# Side-chain replacements in a minibinder against a DUF6933 protein

The starting design was a helical minibinder of 83 residues, modelled with its fourth and fifth helices lying against a DUF6933 domain-containing protein from Bacillota. All structures and binding outcomes described here were computed rather than measured.

Target sequence: MFIECTKKCSEAMKIKTNDVVPMKREPFYEWHANLFMFDRRKGVILMNNQTRYCIVLYGLKAEHFKKFESIVLSAIRETFLAEGFSENKVDTYMDNCGEVIYTKTHDRSILSQISEFLISITWEIEEFIPNDHLNLIELNRWVGNNLMCGTLGYAHPIDLLNKEMSKIEA

Starting binder sequence: QEVFPGPAVVRRAQLAEVLTGDPELGREIALRFLAEQGITSQEDVEALSFEEERRVYDTFLLEELGLDSEELIEEFFAKVARR

A model of the two together, with the target as the first chain:
């Protein structure tokens, strides 16, 4: 699984990104990640390269950035289960992810959509913050169902996610 | 003369207007750019694959709006949101 980090995000994680470019891109197994601030707390938004579905992590401290990989993998699994995908399909998705590799970002269209979604997210985020949770599952579902992707057509991220998950045979 | 009014033209014209301050110039930029990509009708838009749509949009952001860094992208779309 590729996590394509903005410079701000990789600096917060205190990692060096890998310069590897995949021979074949598999956008459903690739995510762009950007750091944001809200109410003096750090968050990370991950956006899937294929579906534009978002995972919003909030209230991140230095200790969380040290174990960022496990937090991200758990957040994806938890959120996809909450969307109603079968455990077998979610397990297959997670198995297909493979090793996590951190790289630089490569897609301006996805970066621009992260920036646009963050505007709407910062208006709504207070409705979704339980004080003791990093993964804002219900916010992730709200974003996926209510915000429109910046493609040339009109779609919600959940529609694109449903399409890709339907291709998984489990 | 025109009319290719759809989300592809409207969106790009709005973004170019943020840059230029001129709605008519923004529309001209959007139409000219899409024509250079071979996109002159709604049928041409509907024929694009998902990957092609993404590349056309990325090319617009870079070549017409000059957004060649993460910082410039964030700053520009913050202005878009405030309008």
């Amino acid at each position: 699984m590729f996590i394509e980090c903005t410079k701000k995000c990789s600096e917060a994680m205190k990692i060096k990104t890998n310069d590897v470019v995949p021979m074949k891109r598999e956008p459903f197994y690739e995510w762009h990640a950007n750091l944001f601030m809200f109410d003096r707390r750090k968050g990370v938004i991950l956006m899937n390269n294929q579906t534009r579905y978002c995972i919003v992590l909030y209230g991140l401290k230095a200790e969380h950035f040290k174990k960022f990989e496990s937090i991200v993998l758990s957040a994806i699994r938890e959120t996809f289960l909450a969307e109603g995908f079968s455990e077998n399909k979610v397990d297959t998705y997670m198995d297909n992810c493979g090793e996590v590799i951190y790289t630089k970002t490569h897609d301006r269209s996805i970066l621009s959509q992260i920036s646009e979604f963050l505007i709407s997210i910062t208006w709504e985020i207070e409705e979704f913050i339980p004080n003791d949770h990093l993964n804002l599952i219900e916010l992730n579902r709200w974003v996926g169902n209510n915000l429109m992707c910046g493609t040339l057509g009109y779609a919600h991220p959940i529609d694109l996610l449903n399409k890709e998950m339907s291709k998984i045979e489990a | 003369q025109e009319v290719f009014p759809g989300p592809a033209v409207v969106r790009r014209a709005q973004l170019a207007e943020v840059l230029t301050g001129d709605p008519e110039l923004g529309r001209e930029i959007a139409l000219r750019f899409l024509a250079e990509q071979g996109i002159t009708s709604q049928e041409d838009v509907e024929a694009l694959s998902f990957e092609e749509e993404r590349r056309v949009y990325d090319t617009f952001l870079l070549e017409e709006l000059g957004l060649d860094s993460e910082e410039l992208i964030e700053e520009f779309f913050a202005k878009v949101a405030r309008r």

Binder helix 4 placed Asp58, Leu61 and Leu62 around the target's Arg108. Helix 5 laid Ile73, Phe77 and Ala81 along the target helix running from Arg108 to Ile119, while its Glu70 and Glu74 reached polar groups near the target's N-terminus. The binder's Pro7, Val45 and Glu53 met a target loop spanning Met148 to Tyr154.

Each variant was built from, and compared with, the best design so far, called the parent. Replacements were carried forward only when the variant was predicted to improve on it.

## Helix 4 and the target loops

Binding with Glu53→Met was predicted to worsen greatly. In the parent, this helix 4 glutamate rested against the target's Leu152, but the variant could not be placed on the target with confidence. Methionine might seem a natural partner for leucine, so the result suggested that the polar end of glutamate mattered in a way its packing did not reveal.

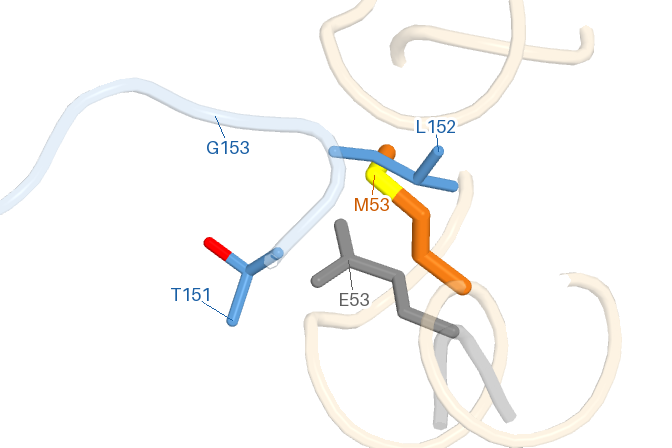
Glu53→Met is overlaid on the parent's pose, with the old side chain in gray, the new one in orange, and target residues Thr151, Leu152 and Gly153 in blue. In every panel, a dashed line is a polar contact in that particular model; some don't hold up in repeat predictions, and the text doesn't count them.

Applied to the parent, Phe50→Gly disfavored modelled binding. The phenylalanine, on helix 4, had leaned on the target's Gln50, whereas glycine made no lasting contact. New packing between the binder's Arg11 and the target's Thr151 did not compensate. Losing the ring probably cost buried surface, and glycine may also have loosened the helix.

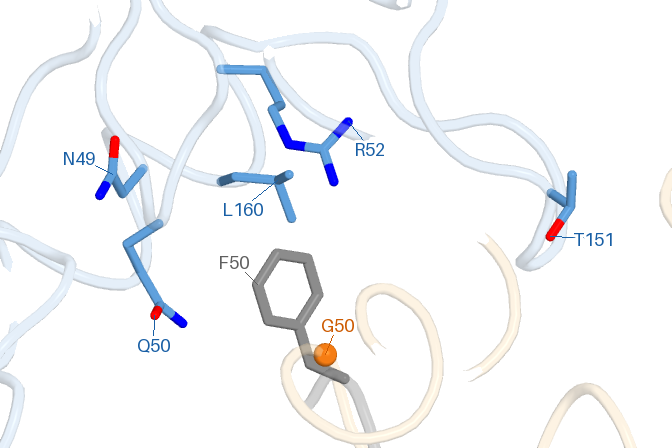
Phe50→Gly is shown with target residues Asn49, Gln50, Arg52, Thr151 and Leu160.

For Glu51→Asp, the computed verdict on binding was neutral, and the parent was retained. Neither acid engaged the target steadily from this helix 4 position, which probably explained why shortening the side chain mattered little. The binder's Glu53 lost its packing against the target's Leu152 without evident cost.

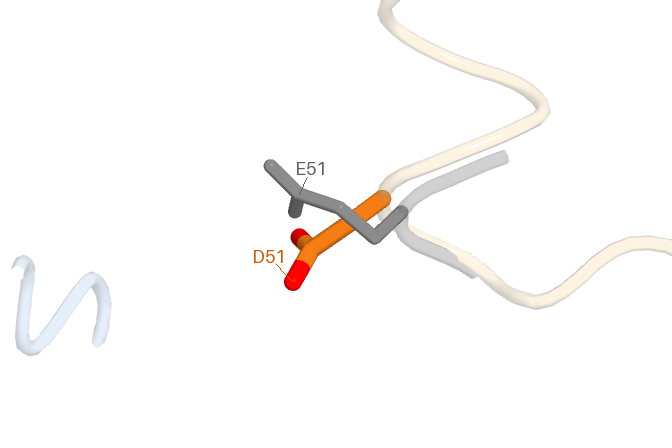
Glu51→Asp is shown with no target residue near enough to draw.

The affinity of the Arg54→Lys/Glu70→Leu variant was estimated to be far below the parent's. Arg54 on helix 4 had formed a salt bridge with the target's Asp107. Glu70 on helix 5 had touched the target's Thr6 and hydrogen-bonded to its Thr105 and the backbone of its Lys7. No reliable pose emerged. Lysine kept the positive charge while leucine could not keep the hydrogen bonds, making Glu70 the likelier loss, although the effects were not separated.

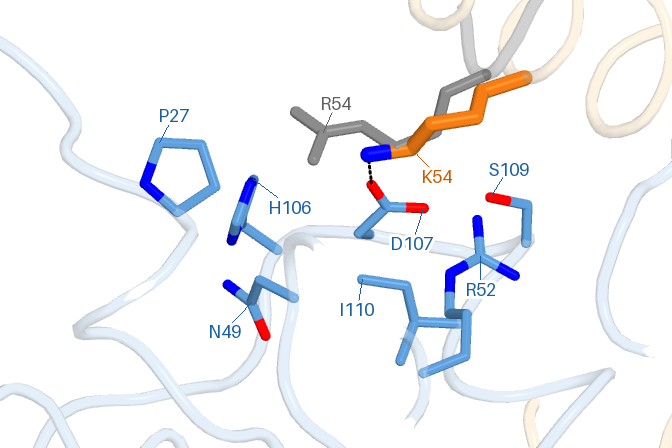
Arg54→Lys is shown among target residues including Arg52, His106, Asp107 and Ser109.

## Along the target helix from Arg108 to Ile119

With Asp58→Trp, predicted binding fell sharply. The aspartate had lain against the target's Arg108, forming a salt bridge with its side chain and a hydrogen bond to its backbone. Tryptophan removed a like-charge approach to the target's Asp107, yet left the complex poorly defined. A bulky, neutral ring was apparently a poor substitute for a small counter-charge.

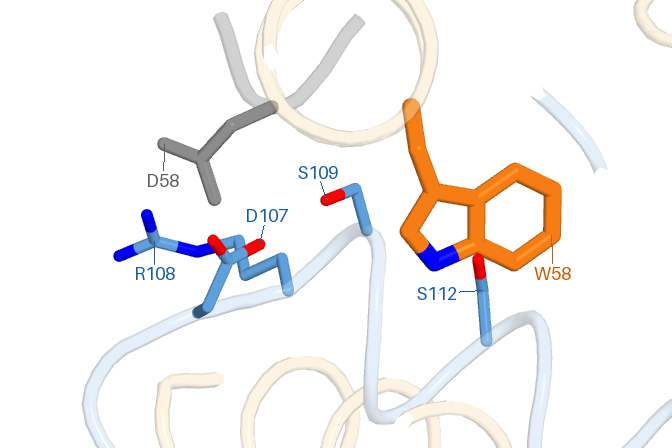
Asp58→Trp is overlaid on the parent's pose beside target residues Asp107, Arg108, Ser109 and Ser112.

Introducing Ala81→Phe strongly disfavored binding in the model. Alanine, near the end of helix 5, had fitted against the target's Ile119, and the variant had no dependable placement. Although both side chains are hydrophobic, the space probably could not accommodate a phenyl ring.

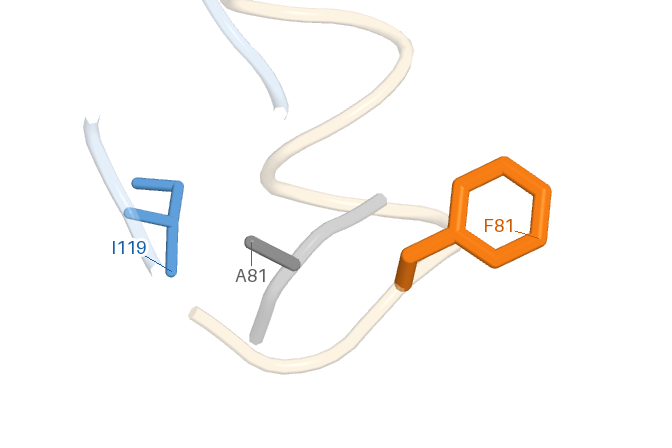
Ala81→Phe is overlaid on the parent's pose beside the target's Ile119.

For Arg11→Lys/Phe77→His, the predicted effect on binding was highly unfavorable. Both original residues had met the target's Glu116, Arg11 through a salt bridge from helix 1 and Phe77 through packing that extended to the target's Ser112. The variant's position was uncertain. Lysine's shorter reach, histidine's smaller and more polar ring, or both could have been responsible.

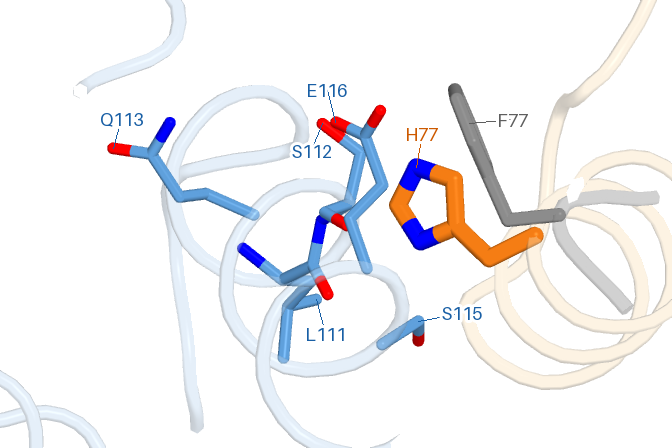
Phe77→His is overlaid on the parent's pose with target residues Leu111, Ser112, Gln113, Ser115 and Glu116.

The Leu62→Arg variant was expected to bind much more weakly than the parent. Leucine had offered a nonpolar surface to the target's Arg108, and no convincing complex formed after the change. Placing another positive charge beside that arginine plausibly turned a packing contact into repulsion.

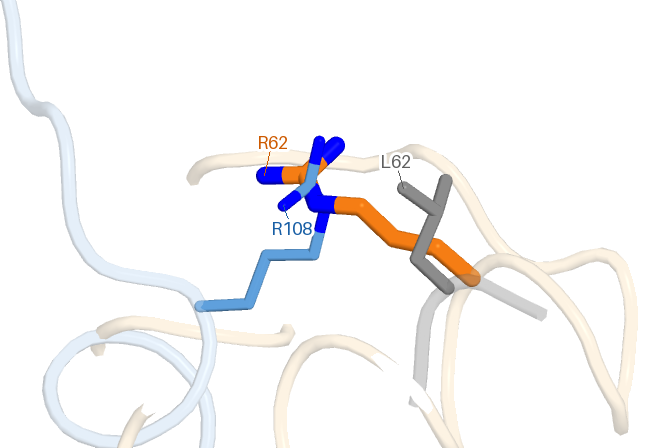
Leu62→Arg is overlaid on the parent's pose next to the target's Arg108.

Computed binding deteriorated greatly with Arg11→Leu/Asp58→Gln. These replacements removed the charges that had paired with the target's Glu116 and Arg108, respectively, and the binder could no longer be positioned reliably. The result was consistent with a need for complementary charges along this helix, but did not show which pairing mattered more.

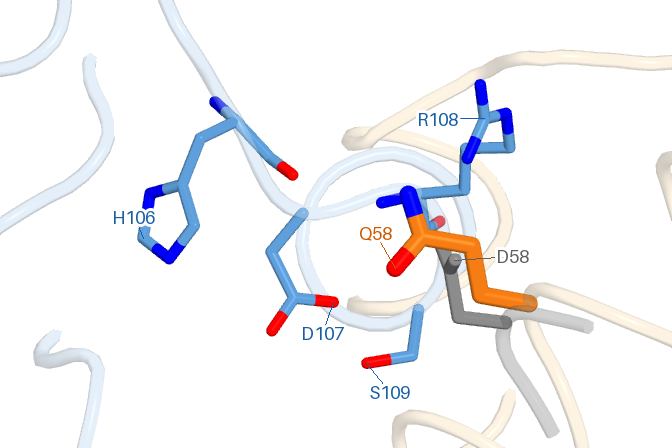
Asp58→Gln is overlaid on the parent's pose with target residues His106, Asp107, Arg108 and Ser109.

## Helices 1 and 4 around the target's Leu152 loop

Applied to the parent, Pro5→Tyr/Pro7→Tyr favored predicted binding, and this variant became the new parent. Pro7 had touched only the target's Tyr154, whereas Tyr7 spread across the loop from Thr151 to Tyr154. Nearby, the binder's Gln1 gained packing with the target's Ala155 and Val3 with the target's Leu152, to which the binder's Phe4 also formed a backbone-to-backbone hydrogen bond.

Position 5 made no steady contact before or after. The broad ring at position 7 offered the most direct explanation, but removing either proline could also have helped helix 1 settle against the loop.

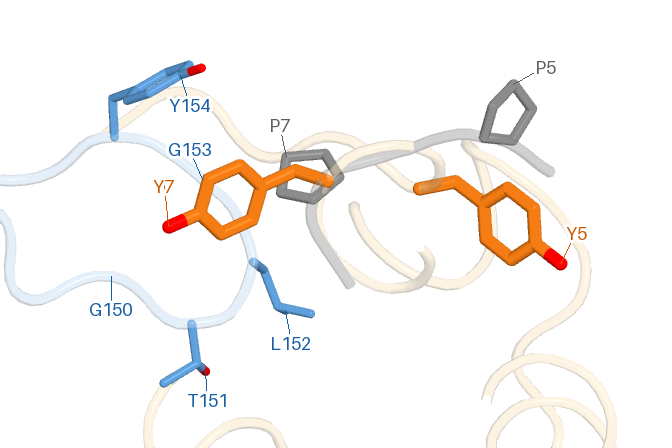
Pro5→Tyr/Pro7→Tyr is shown with the target loop from Gly150 to Tyr154.

The modelled verdict on Phe50→Pro/Glu51→Met was strongly unfavorable to binding. Proline gave up the packing against the target's Gln50, while methionine, like the glutamate before it, only grazed the target's Pro27. The binder's Gln1 also parted from the target's Ala155. As with glycine, position 50 had lost its ring to a residue that can disturb a helix, though a contribution from Met51 could not be excluded.

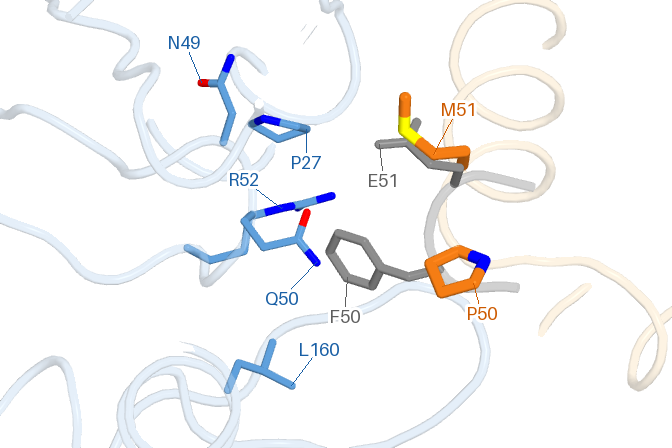
Phe50→Pro/Glu51→Met is shown with target residues Pro27, Asn49, Gln50, Arg52 and Leu160.

The estimated affinity of Val3→Met/Glu53→Ser was far lower than the parent's. Both positions still packed against the target's Leu152. In this parent, however, Glu53 had hydrogen-bonded to the target's Thr151 side chain and to the backbone of Thr151 and Leu152, whereas serine bonded only to Thr151, through its own backbone. The binder's Tyr7 also lost contact with that threonine, although its Ala8 reached the target's Leu152. Serine was probably too short to hold the loop as glutamate had, but Met3 may have shared the blame.

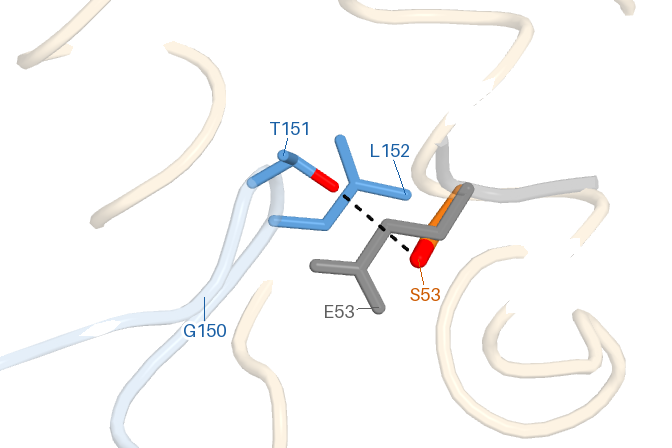
Glu53→Ser is shown with target residues Gly150, Thr151 and Leu152.

Binding with Phe4→Tyr/Arg11→Phe was predicted to weaken severely. Position 4 exchanged its backbone hydrogen bond with the target's Leu152 for packing on the target's Tyr154, and position 11 traded its salt bridge with the target's Glu116 for packing on the target's Thr151. Elsewhere, the binder's Asp58 lost its bond to the backbone of target Arg108, while its Arg12 and Phe77 gained contacts with target Thr151 and Ser115, respectively. The new contacts apparently did not repay the polar interactions surrendered, though neither replacement was tested alone.

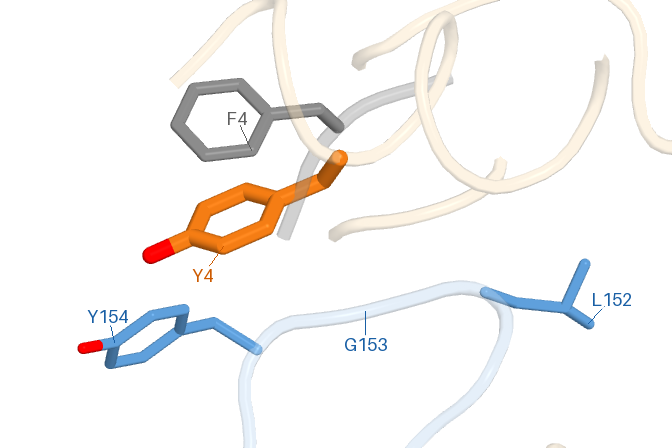
Phe4→Tyr is shown with the parent overlaid on the variant's pose, beside target residues Leu152, Gly153 and Tyr154.

## Facing the target's Lys8 and Arg52

Introducing Glu74→Ala heavily disfavored computed binding. From helix 5, the glutamate had made a salt bridge with the target's Lys8 and a hydrogen bond with its Asn34. Alanine could supply neither, and no trustworthy pose was found. Because alanine suits helices well, the missing polar interactions were a likelier cause than damage to the fold.

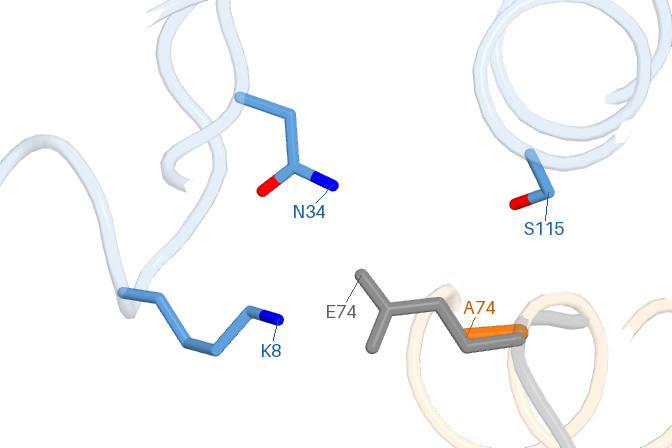
Glu74→Ala is overlaid on the parent's pose with target residues Lys8, Asn34 and Ser115.

For Arg54→Met, the predicted verdict on binding was favorable, and the replacement joined Tyr5 and Tyr7 in the parent. Arginine had formed a salt bridge with the target's Asp107 but also sat near the target's positively charged Arg52. Methionine abandoned the bridge and packed against Arg52 instead. On helix 1, Tyr7, Ala8 and Arg12 gained contacts with the target's Met148, Leu152 and Thr151, respectively, while the binder's Asp58 lost its bond to the backbone of target Arg108. Relief of repulsion and added packing seemed to outweigh the losses, illustrating why a salt bridge must be judged together with neighboring charges.

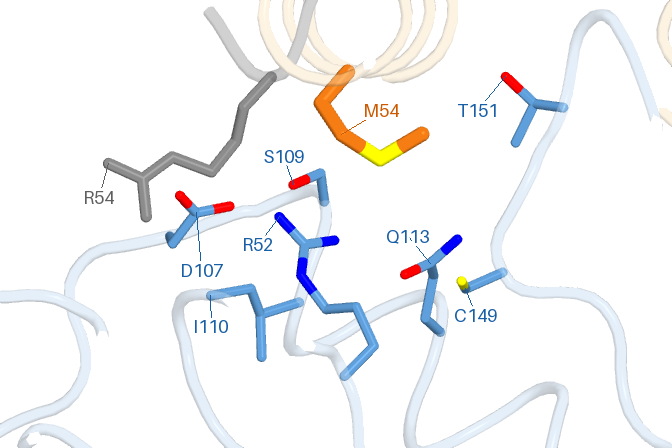
Arg54→Met is shown among target residues including Arg52, Asp107, Cys149 and Thr151.

## Around the target's Thr151 and Arg108

The affinity of the Arg12→Tyr/Leu61→Ile variant was estimated to exceed the parent's, and both replacements were carried forward. Like arginine, Tyr12 on helix 1 hydrogen-bonded to the target's Thr151 and touched its Leu152, but it exchanged a bond to the threonine's backbone for packing against that residue. Ile61 on helix 4 kept contact with the target's Ser112 and lost it with the target's Arg108.

The binder's Arg11 now engaged the target's Gly150 backbone and Thr151, and Leu34 on helix 2 reached the target's Leu152. Meanwhile, the binder's Phe4 left target Tyr154, and the backbone of its Leu67 stopped bonding to target Arg108. Fuller enclosure of the target loop plausibly explained the gain, although neither replacement could be credited alone.

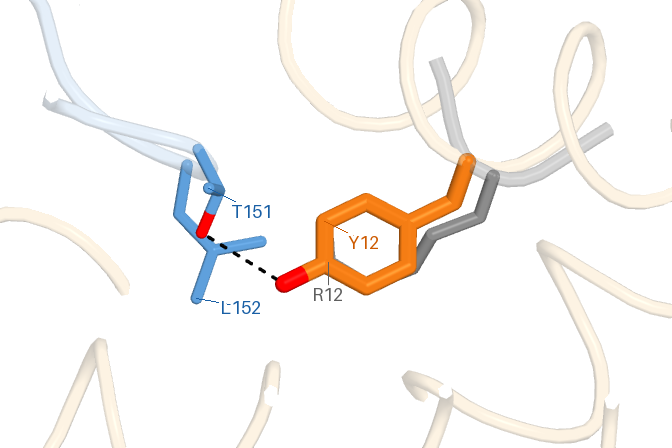
Arg12→Tyr is shown with target residues Thr151 and Leu152.

Applied to this parent, Leu67→Gly greatly disfavored predicted binding. The leucine, in the loop between helices 4 and 5, had only brushed the target's Arg108. Glycine made no persistent contact, and the binder adopted a different pose. So slight a lost contact did not explain the outcome; leucine may instead have helped hold the two helices in position.

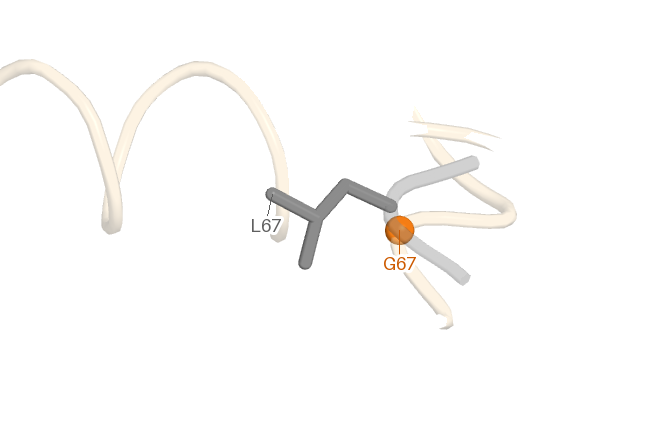
Leu67→Gly is shown with the parent overlaid on the variant's pose and no target residue near enough to draw.

With Glu53→Pro/Asp58→Ser, modelled binding became much worse. Glu53 had hydrogen-bonded to the target backbone from Thr151 to Gly153, and Asp58 had paired with the target's Arg108. The variant yielded no well-defined complex. Both carboxylates were gone and proline could have distorted helix 4, so several causes were possible.

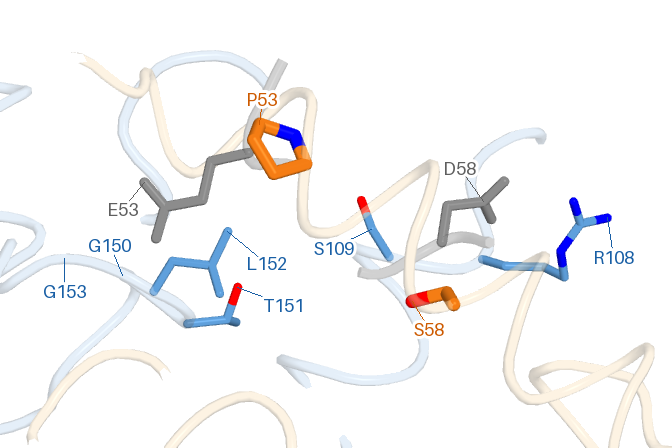
Glu53→Pro/Asp58→Ser is overlaid on the parent's pose with target residues Arg108, Ser109 and Gly150 to Gly153.

## The interface as a whole

The best design carried Pro5→Tyr/Pro7→Tyr/Arg12→Tyr/Arg54→Met/Leu61→Ile. It was predicted to bind far better than the starting design, and its interface was modelled with confidence.

Final binder sequence: QEVFYGYAVVRYAQLAEVLTGDPELGREIALRFLAEQGITSQEDVEALSFEEEMRVYDTFILEELGLDSEELIEEFFAKVARR

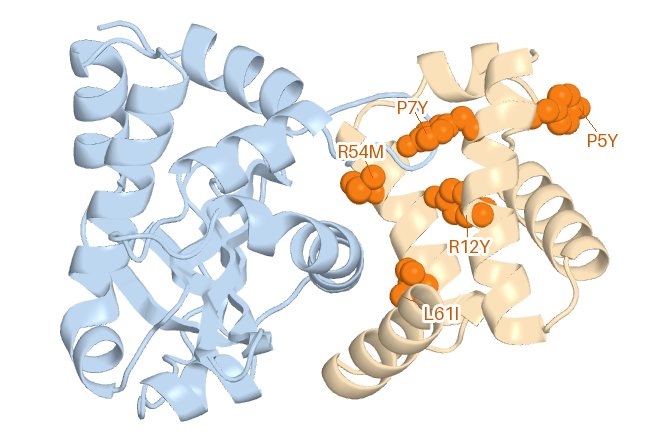
The whole final complex is shown with the target in pale blue, the binder in pale orange, and side chains that differ from the start as orange spheres.

The predictions favored a binder that enclosed the target's Met148 to Tyr154 loop, with tyrosines at binder positions 7 and 12 covering its surface and Glu53 bonding to its backbone. Beside the target's Arg52, they favored an aromatic ring at binder position 50 and neutral methionine over arginine at 54. Other target charges were best met by their opposites: binder Asp58, supported by nonpolar Leu62, at target Arg108; binder Glu74 at target Lys8; and binder Arg11 at target Glu116. Helix 5 fared best with a hydrogen-bonding Glu70, an aromatic Phe77 and a small Ala81. The evidence for positions 7, 11, 12, 70 and 77 came only from paired replacements and was correspondingly less certain.

The predictions argued against removing the interacting carboxylates, placing a positive charge beside the target's arginines, or crowding its Ile119. They also disfavored the glycines and prolines tried in helix 4, and glycine in the following loop, even where the original side chain scarcely reached the target.